# Reshaping a minibinder against a DUF4258 protein

The target was a DUF4258 domain-containing protein from Bacilli: MILTKHAIERFKERIHNSSYDDIYKFITEDIKKCELLYSINGIEKWRNNQITYVVAKKKKRMKIITIYSYQGKEKGRL

The starting design was a 73-residue minibinder: SGSIENIDWKEVKRYSKILEKALKKDPAEGERAKERIKKAAPPANLAIILDVYENMKLLFEDEGEEEEEEEEG

Here is the predicted structure of the unmutated complex.
């Protein structure tokens, strides 16, 4: 799993301001519990509860591009 | 609610590939292609197409060039 700088910054801002190691461990376990919302040309969206991960599949690795947390009323299912 | 019910995934994949190819040429090409597709695609499909496009822009910004080594090896 590859965790981009952008994804780390978004996690700290939108989820919890944690250390890199804690974020990495959290996402590694959380992604295993996610459901796939869509997979389009190597870009995938995965969701567990209110945390959504945008992922790029790279050869044999997964790159976390960005992360959303949405607890408001206006959210699409995707 | 209901945003996923009548999605034509084949069309979404097709338009997303067009945007990807345009974006790989340069960001301005990507934006021009986006504007054309906004006029052509049905609203239900368009939401996903645009979402994927924005995330492709993030991916390409992270990679800088087109390549696979993110630091980590």
């Amino acid at each position: 799993m590859i965790l981009t700088k952008h994804a780390i910054e978004r996690f700290k801002e939108r989820i919890h301001n944690s250390s890199y190691d804690d974020i990495y461990k959290f996402i590694t376990e959380d992604i295993k519990k996610c459901e796939l919302l869509y997979s389009i040309n190597g870009i995938e969206k995965w969701r567990n509860n209110q945390i959504t991960y945008v992922v790029a599949k790279k050869k044999k690795r997964m790159k976390i591009i960005t992360i959303y947390s949405y607890q408001g009323k206006e959210k699409g299912r995707l | 609610s209901g945003s996923i019910e009548n999605i034509d995934w084949k069309e979404v994949k097709r338009y997303s590939k067009i945007l990807e190819k345009a974006l790989k040429k340069d960001p301005a090409e990507g934006e021009r292609a986006k504007e054309r597709i906004k006029k052509a695609a049905p609203p239900a499909n368009l939401a996903i197409i645009l979402d994927v496009y924005e995330n492709m822009k993030l991916l390409f910004e992270d990679e800088g060039e087109e390549e696979e080594e993110e630091e980590e090896g």

The site was mostly a face of beta strands, where the target's Y38, I40, I43, V54, A56 and I65 offered a hydrophobic surface alongside the lysines K45, K58 and K63. The binder laid helix 3 across this face, while helix 1 met the target around Y38, I40 and N41. All structures and binding outcomes here came from prediction, and none was measured.

## Trial 1: D51->E / L58->I / E65->R

In binder helix 3, D51 hydrogen-bonded to target Y38 and paired with K45, L58 lay against target H6, I65 and T66, and E65 had no lasting partner. The triple swap scored above the start and became the current lead. E51 kept both polar links and also packed against K45, while I58 traded target T66 for L78. The longer acid may have fitted better, but no swap could be credited alone.

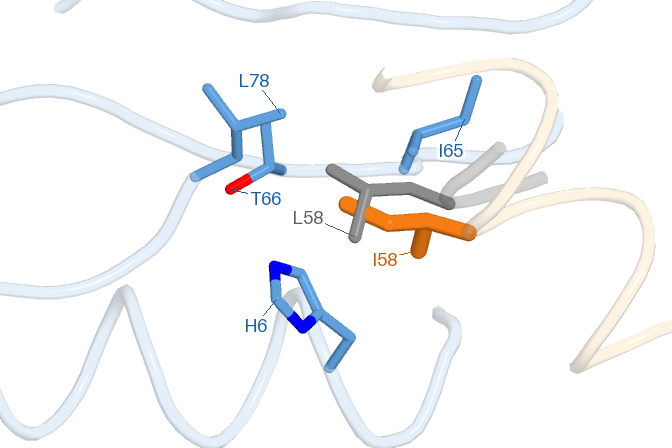
L58->I, with the old side chain gray, the new one orange, and target H6, I65, T66 and L78 blue. Only one of the repeated predictions is pictured each time, with dashes for its possible hydrogen bonds; the discussion ignores those that don't recur across predictions.

## Trial 2: E51->K

This swap reversed the charge on the binder residue that held target Y38 and K45. It ranked lower than the current lead. K51 only grazed those residues, so losing the hydrogen bond and salt bridge with nothing in return was the likely cost.

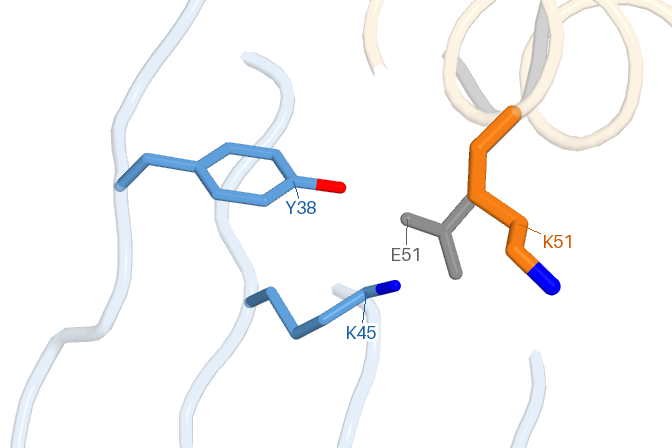
E51->K beside target Y38 and K45.

## Trial 3: K13->N / E51->Y / E54->L

Binder K13 made a backbone hydrogen bond to target N41, E51 engaged target Y38 and K45, and E54 touched target L78. The calculation strongly disfavored the combination. N13 bonded to the N41 backbone and L54 stayed on L78. Y51 rested against target K45, V54 and L78 without the glutamate's polar links, a plausible penalty, though not an isolated one.

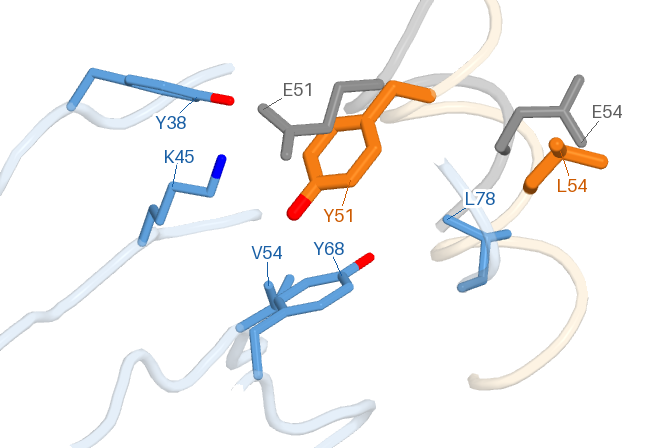
E51->Y / E54->L among target Y38, K45, V54, Y68 and L78.

## Trial 4: E51->R

Arginine replaced the binder glutamate that bridged target Y38 and K45. The design ranked about level with the current lead and was not kept. R51 came near the like charges of target K45 and R77, but packed against Y68 and R77 and paired with E74. These new partners probably supplied the compensation that lysine had lacked.

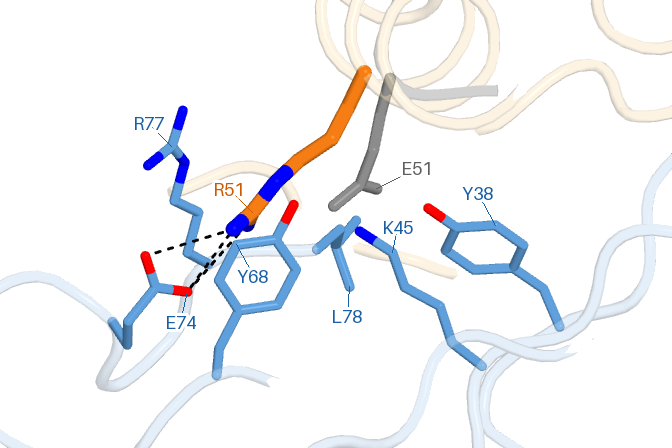
E51->R with target Y38, K45, Y68, E74, R77 and L78.

## Trial 5: V12->I / E54->A / N55->Q

Binder V12 sat on target I40, E54 on target L78, and N55 on target V54 and I65. Together the swaps scored far below the current lead. I12 and A54 kept their partners, but Q55 lost I65, and binder E51 stopped packing against target K45. Such modest changes did not readily explain so large a drop.

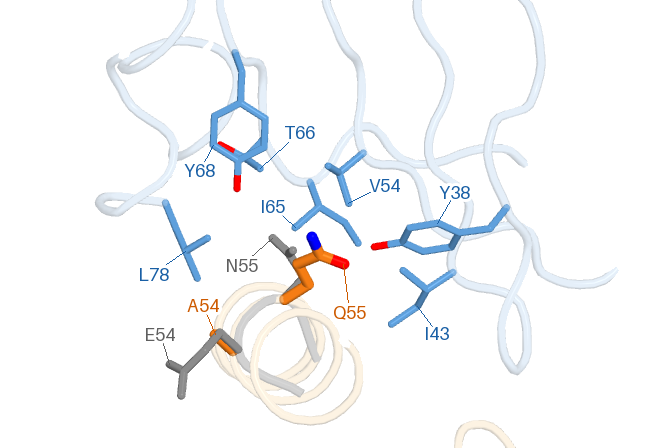
E54->A / N55->Q near target residues including V54, I65 and L78.

## Trial 6: D62->E

Binder D62, further along helix 3, touched target T4 and formed a salt bridge with K63. Lengthening it by one methylene was favored by the calculation, and this design became the current lead. E62 gave up K63, lay against target T4 and H6, and hydrogen-bonded to the backbone of K5 and H6. The extra reach apparently let the carboxylate cap the start of a target helix, where backbone amides lack partners.

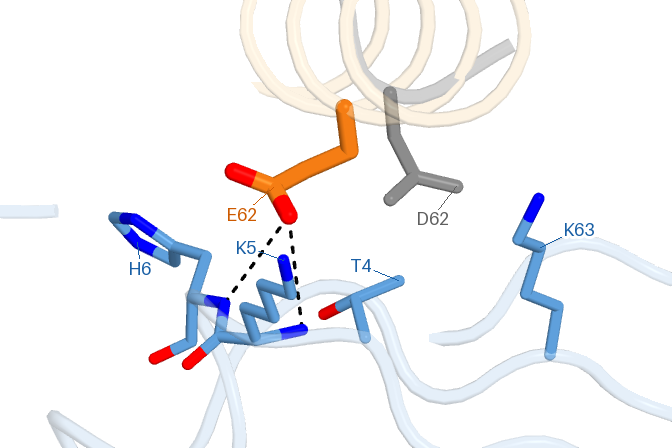
D62->E with target T4, K5, H6 and K63.

## Trial 7: S3->E

S3, in the binder's N-terminal loop, had no persistent contact with the target. Glutamate left the ranking essentially unchanged and was not adopted. It found no partner either.

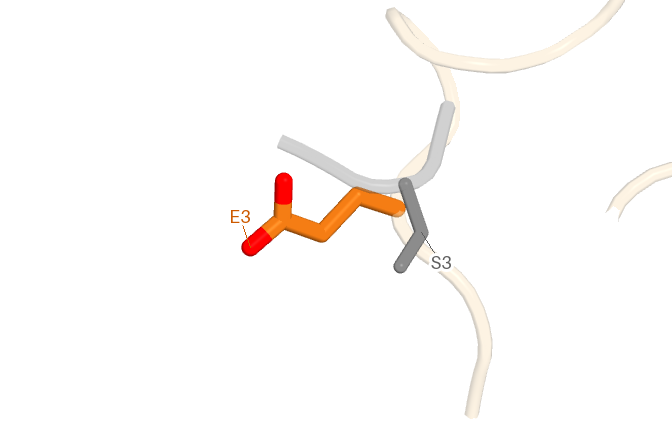
S3->E, with no target residue near enough to draw.

## Trial 8: E70->D

E70, at the acidic end of binder helix 3, made no regular contact with the target. Aspartate scored about the same, so the current lead stood. D70 also stayed unengaged, which probably made its length unimportant.

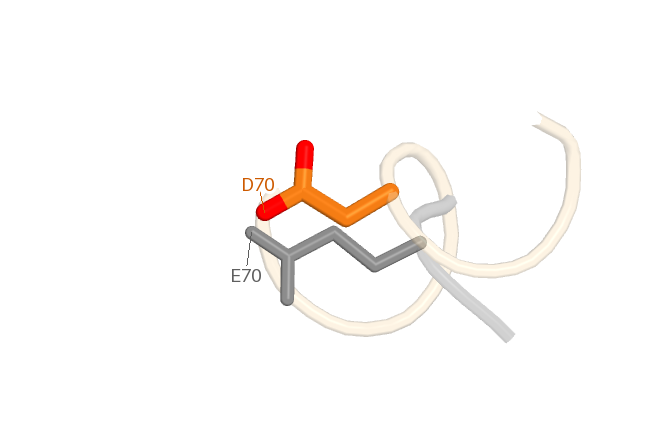
E70->D, with no target residue within drawing range.

## Trial 9: K13->R / L59->A / E69->R

Binder K13 contacted target I40 and N41, L59 nestled among target A56, K63 and I65, and E69 paired with target K5. This set ranked far lower than the current lead. R13 kept only the backbone bond to N41, A59 reached only I65, and R69 had no stable partner. Binder E62 also lost its bond to the K5 backbone. Stripping away the leucine's packing was a likely cause, although the charge reversal could have contributed.

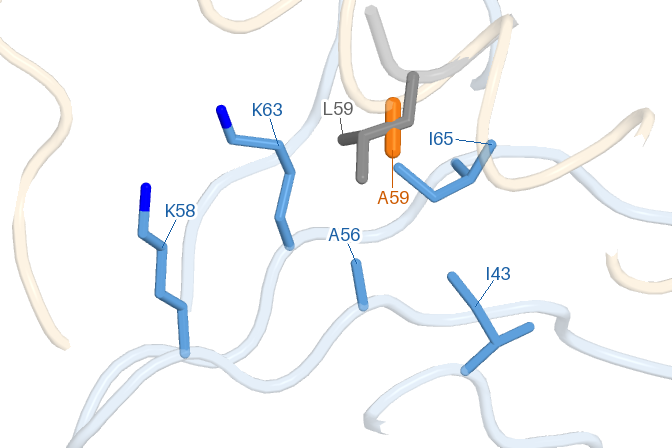
L59->A facing target I43, A56, K58, K63 and I65.

## Trial 10: E63->L

Binder E63 formed salt bridges with target K58 and K63. Leucine there scored below the current lead. It merely leaned on K63, binder E66 lost its own bridge to that lysine, and binder K24 ended up near target K58. This basic patch seemed to need a countercharge.

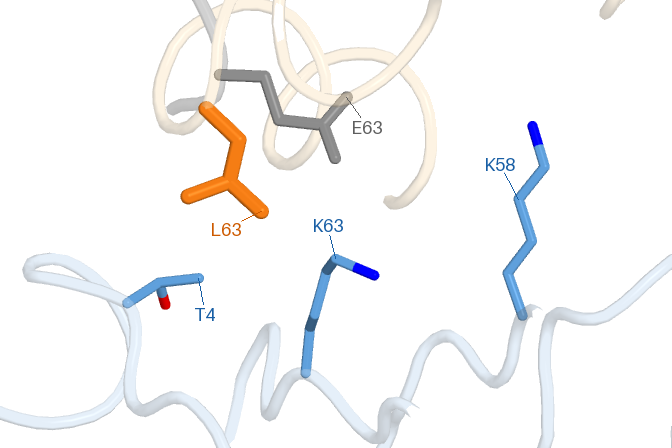
E63->L beside target T4, K58 and K63.

## Trial 11: S16->Y

S16, in binder helix 1, only brushed target I40 and N41. Tyrosine was heavily disfavored by the calculation. The ring contacted target I40, N41 and I43, but binder V52 lost I40 and I43, and binder K13 lost its backbone bond to N41. The added bulk appeared to displace better interactions than it made.

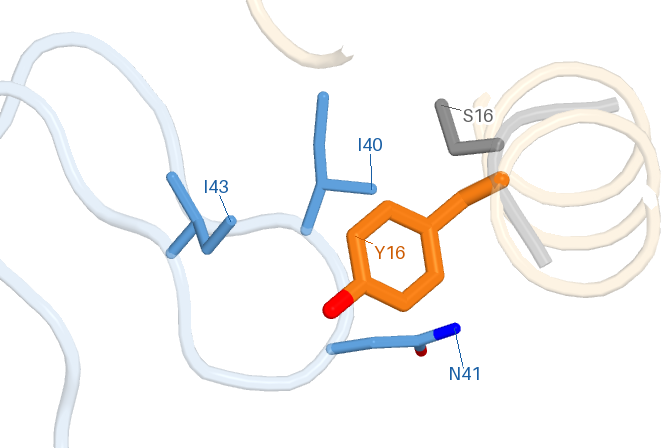
S16->Y with target I40, N41 and I43.

## Trial 12: E54->Y

Binder E54 rested against L78, the target's last residue. The tyrosine variant ranked alongside the current lead and was not carried forward. Y54 made no lasting contact, suggesting that touching L78 from here was worth little.

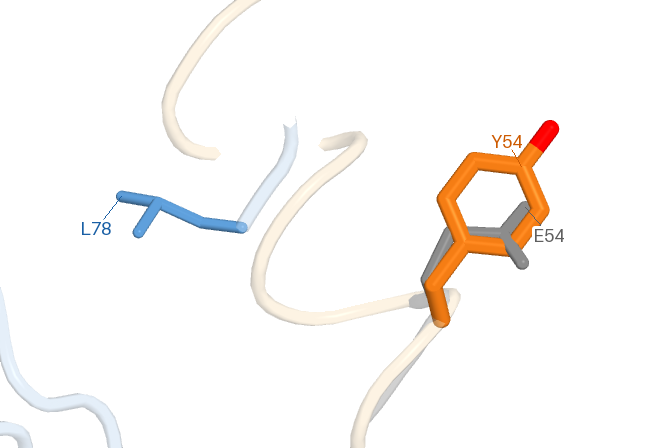
E54->Y near target L78.

## Trial 13: E63->D

This swap shortened the binder acid that spanned target K58 and K63. The design ranked lower. D63 held only K63, and binder I58 slipped off target L78. Taken with the leucine result, this suggested that the position needed both negative charge and reach.

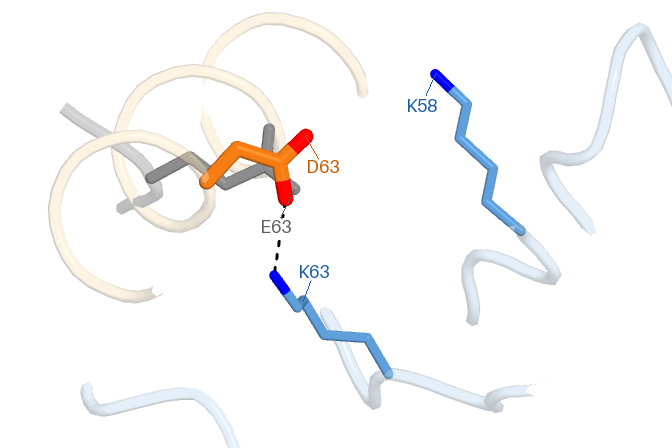
E63->D with target K58 and K63.

## Trial 14: E62->N

Binder E62 lay on target T4 and H6 and bonded to the backbone of K5 and H6. Asparagine scored far below the current lead. Only the T4 contact survived. Short like aspartate and also uncharged, it was presumably ill suited to capping the target helix.

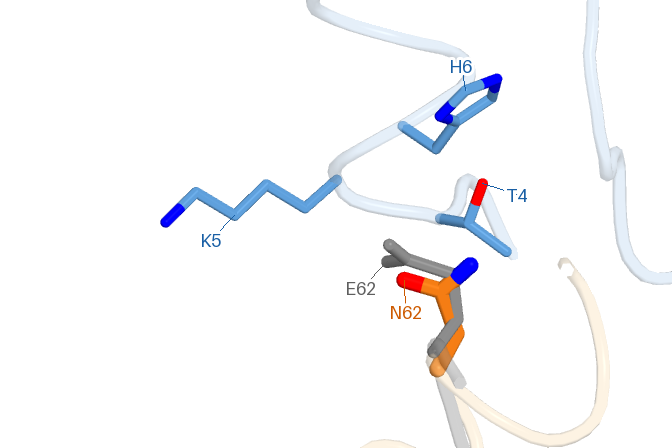
E62->N beside target T4, K5 and H6.

## Trial 15: S16->G / E20->D / E54->I

Binder S16 skimmed target I40 and N41, E20 skimmed N41, and E54 touched target L78. The calculation disfavored the trio. G16 and D20 stayed marginal and I54 kept L78. Binder M56 gained contact with N41, but binder K13 lost its backbone bond there. Glycine may have loosened helix 1, though it was never tested alone.

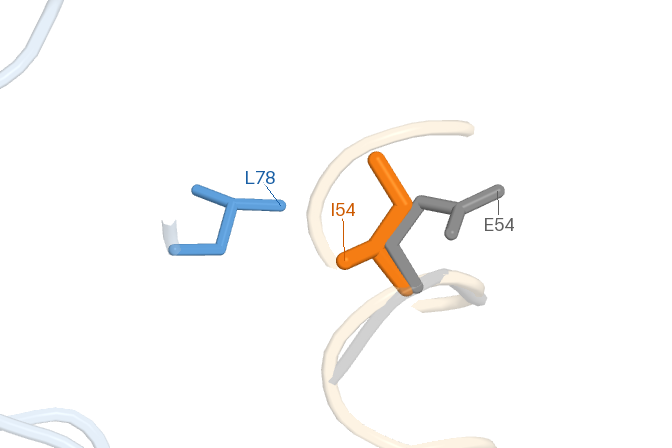
E54->I next to target L78.

## Trial 16: E66->I

Binder E66, a turn beyond E63, also paired with target K63. With isoleucine the design ranked lower. I66 found no steady partner, and binder E62 stopped packing against target H6. The lost salt bridge was the simplest explanation.

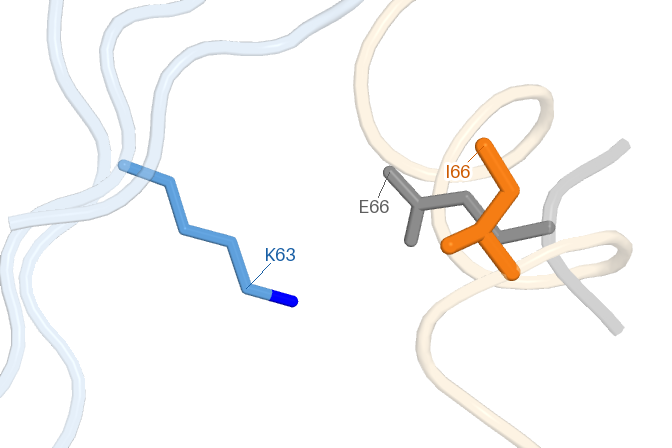
E66->I near target K63.

## Trial 17: I4->Y

In the current lead, I4 of the binder's N-terminal loop had no consistent hold on the target. Tyrosine scored above it and was carried forward. Y4 settled against target L37 and Y38, and binder K17 picked up target N41. The larger aromatic side chain probably extended the hydrophobic interface to a surface that isoleucine had not held.

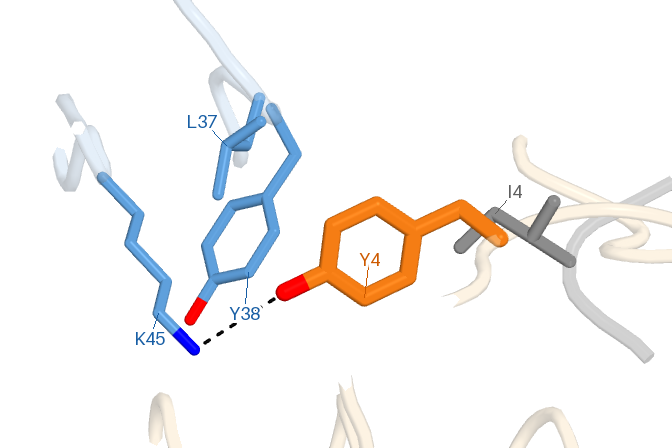
I4->Y with target L37, Y38 and K45.

## Trial 18: V52->I

Binder V52, in helix 3, sat among target Y38, I40 and I43. Isoleucine scored on a par with the current lead, and valine stayed. I52 had the same partners, and binder K13 added packing against target N41. The site seemed to tolerate the extra carbon without rewarding it.

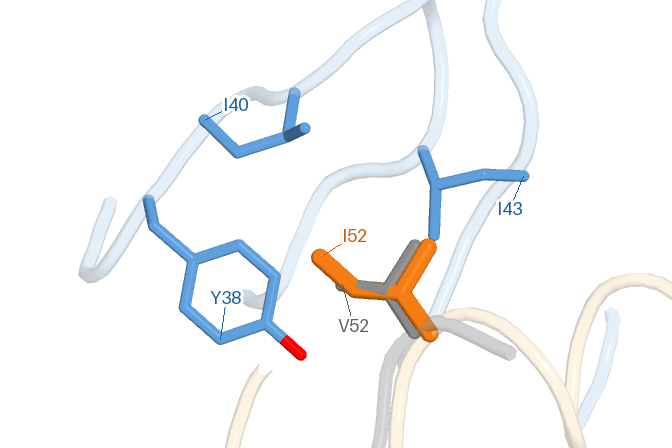
V52->I facing target Y38, I40 and I43.

## The final design and what the target wanted

The best design carried I4->Y / D51->E / L58->I / D62->E / E65->R and ranked far higher than the start, with a confidently predicted interface.

Its sequence was: SGSYENIDWKEVKRYSKILEKALKKDPAEGERAKERIKKAAPPANLAIILEVYENMKILFEEEGREEEEEEEG

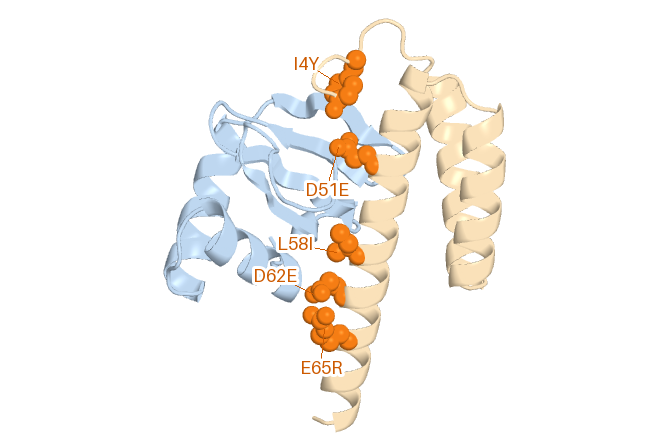
The final complex, with the target pale blue, the binder pale orange and side chains that differ from the start as orange spheres.

The predictions favored a hydrophobic center edged with long acidic side chains. Binder Y4, W9, V12, I48, V52 and M56 covered the target patch of L37, Y38, I40 and I43, while binder I58 and L59 covered target I65 and its neighbors. Tyrosine at 4 helped on its own, and either valine or isoleucine served at 52. W9, I48 and M56 were never varied.

Among the binder's acids, the calculation preferred glutamate at 62 to reach the target's K5 and H6 backbone, at 63 to span target K58 and K63, and at 66 to pair with K63. Glutamate at 51 suited target Y38 and K45, although arginine matched it through other partners. Single swaps at binder positions 3, 54 and 70 made little difference. The predictions argued against shortening or neutralizing the acids at 62 and 63, isoleucine at 66, lysine at 51, a bulky ring at 16 and, less certainly, trimming L59.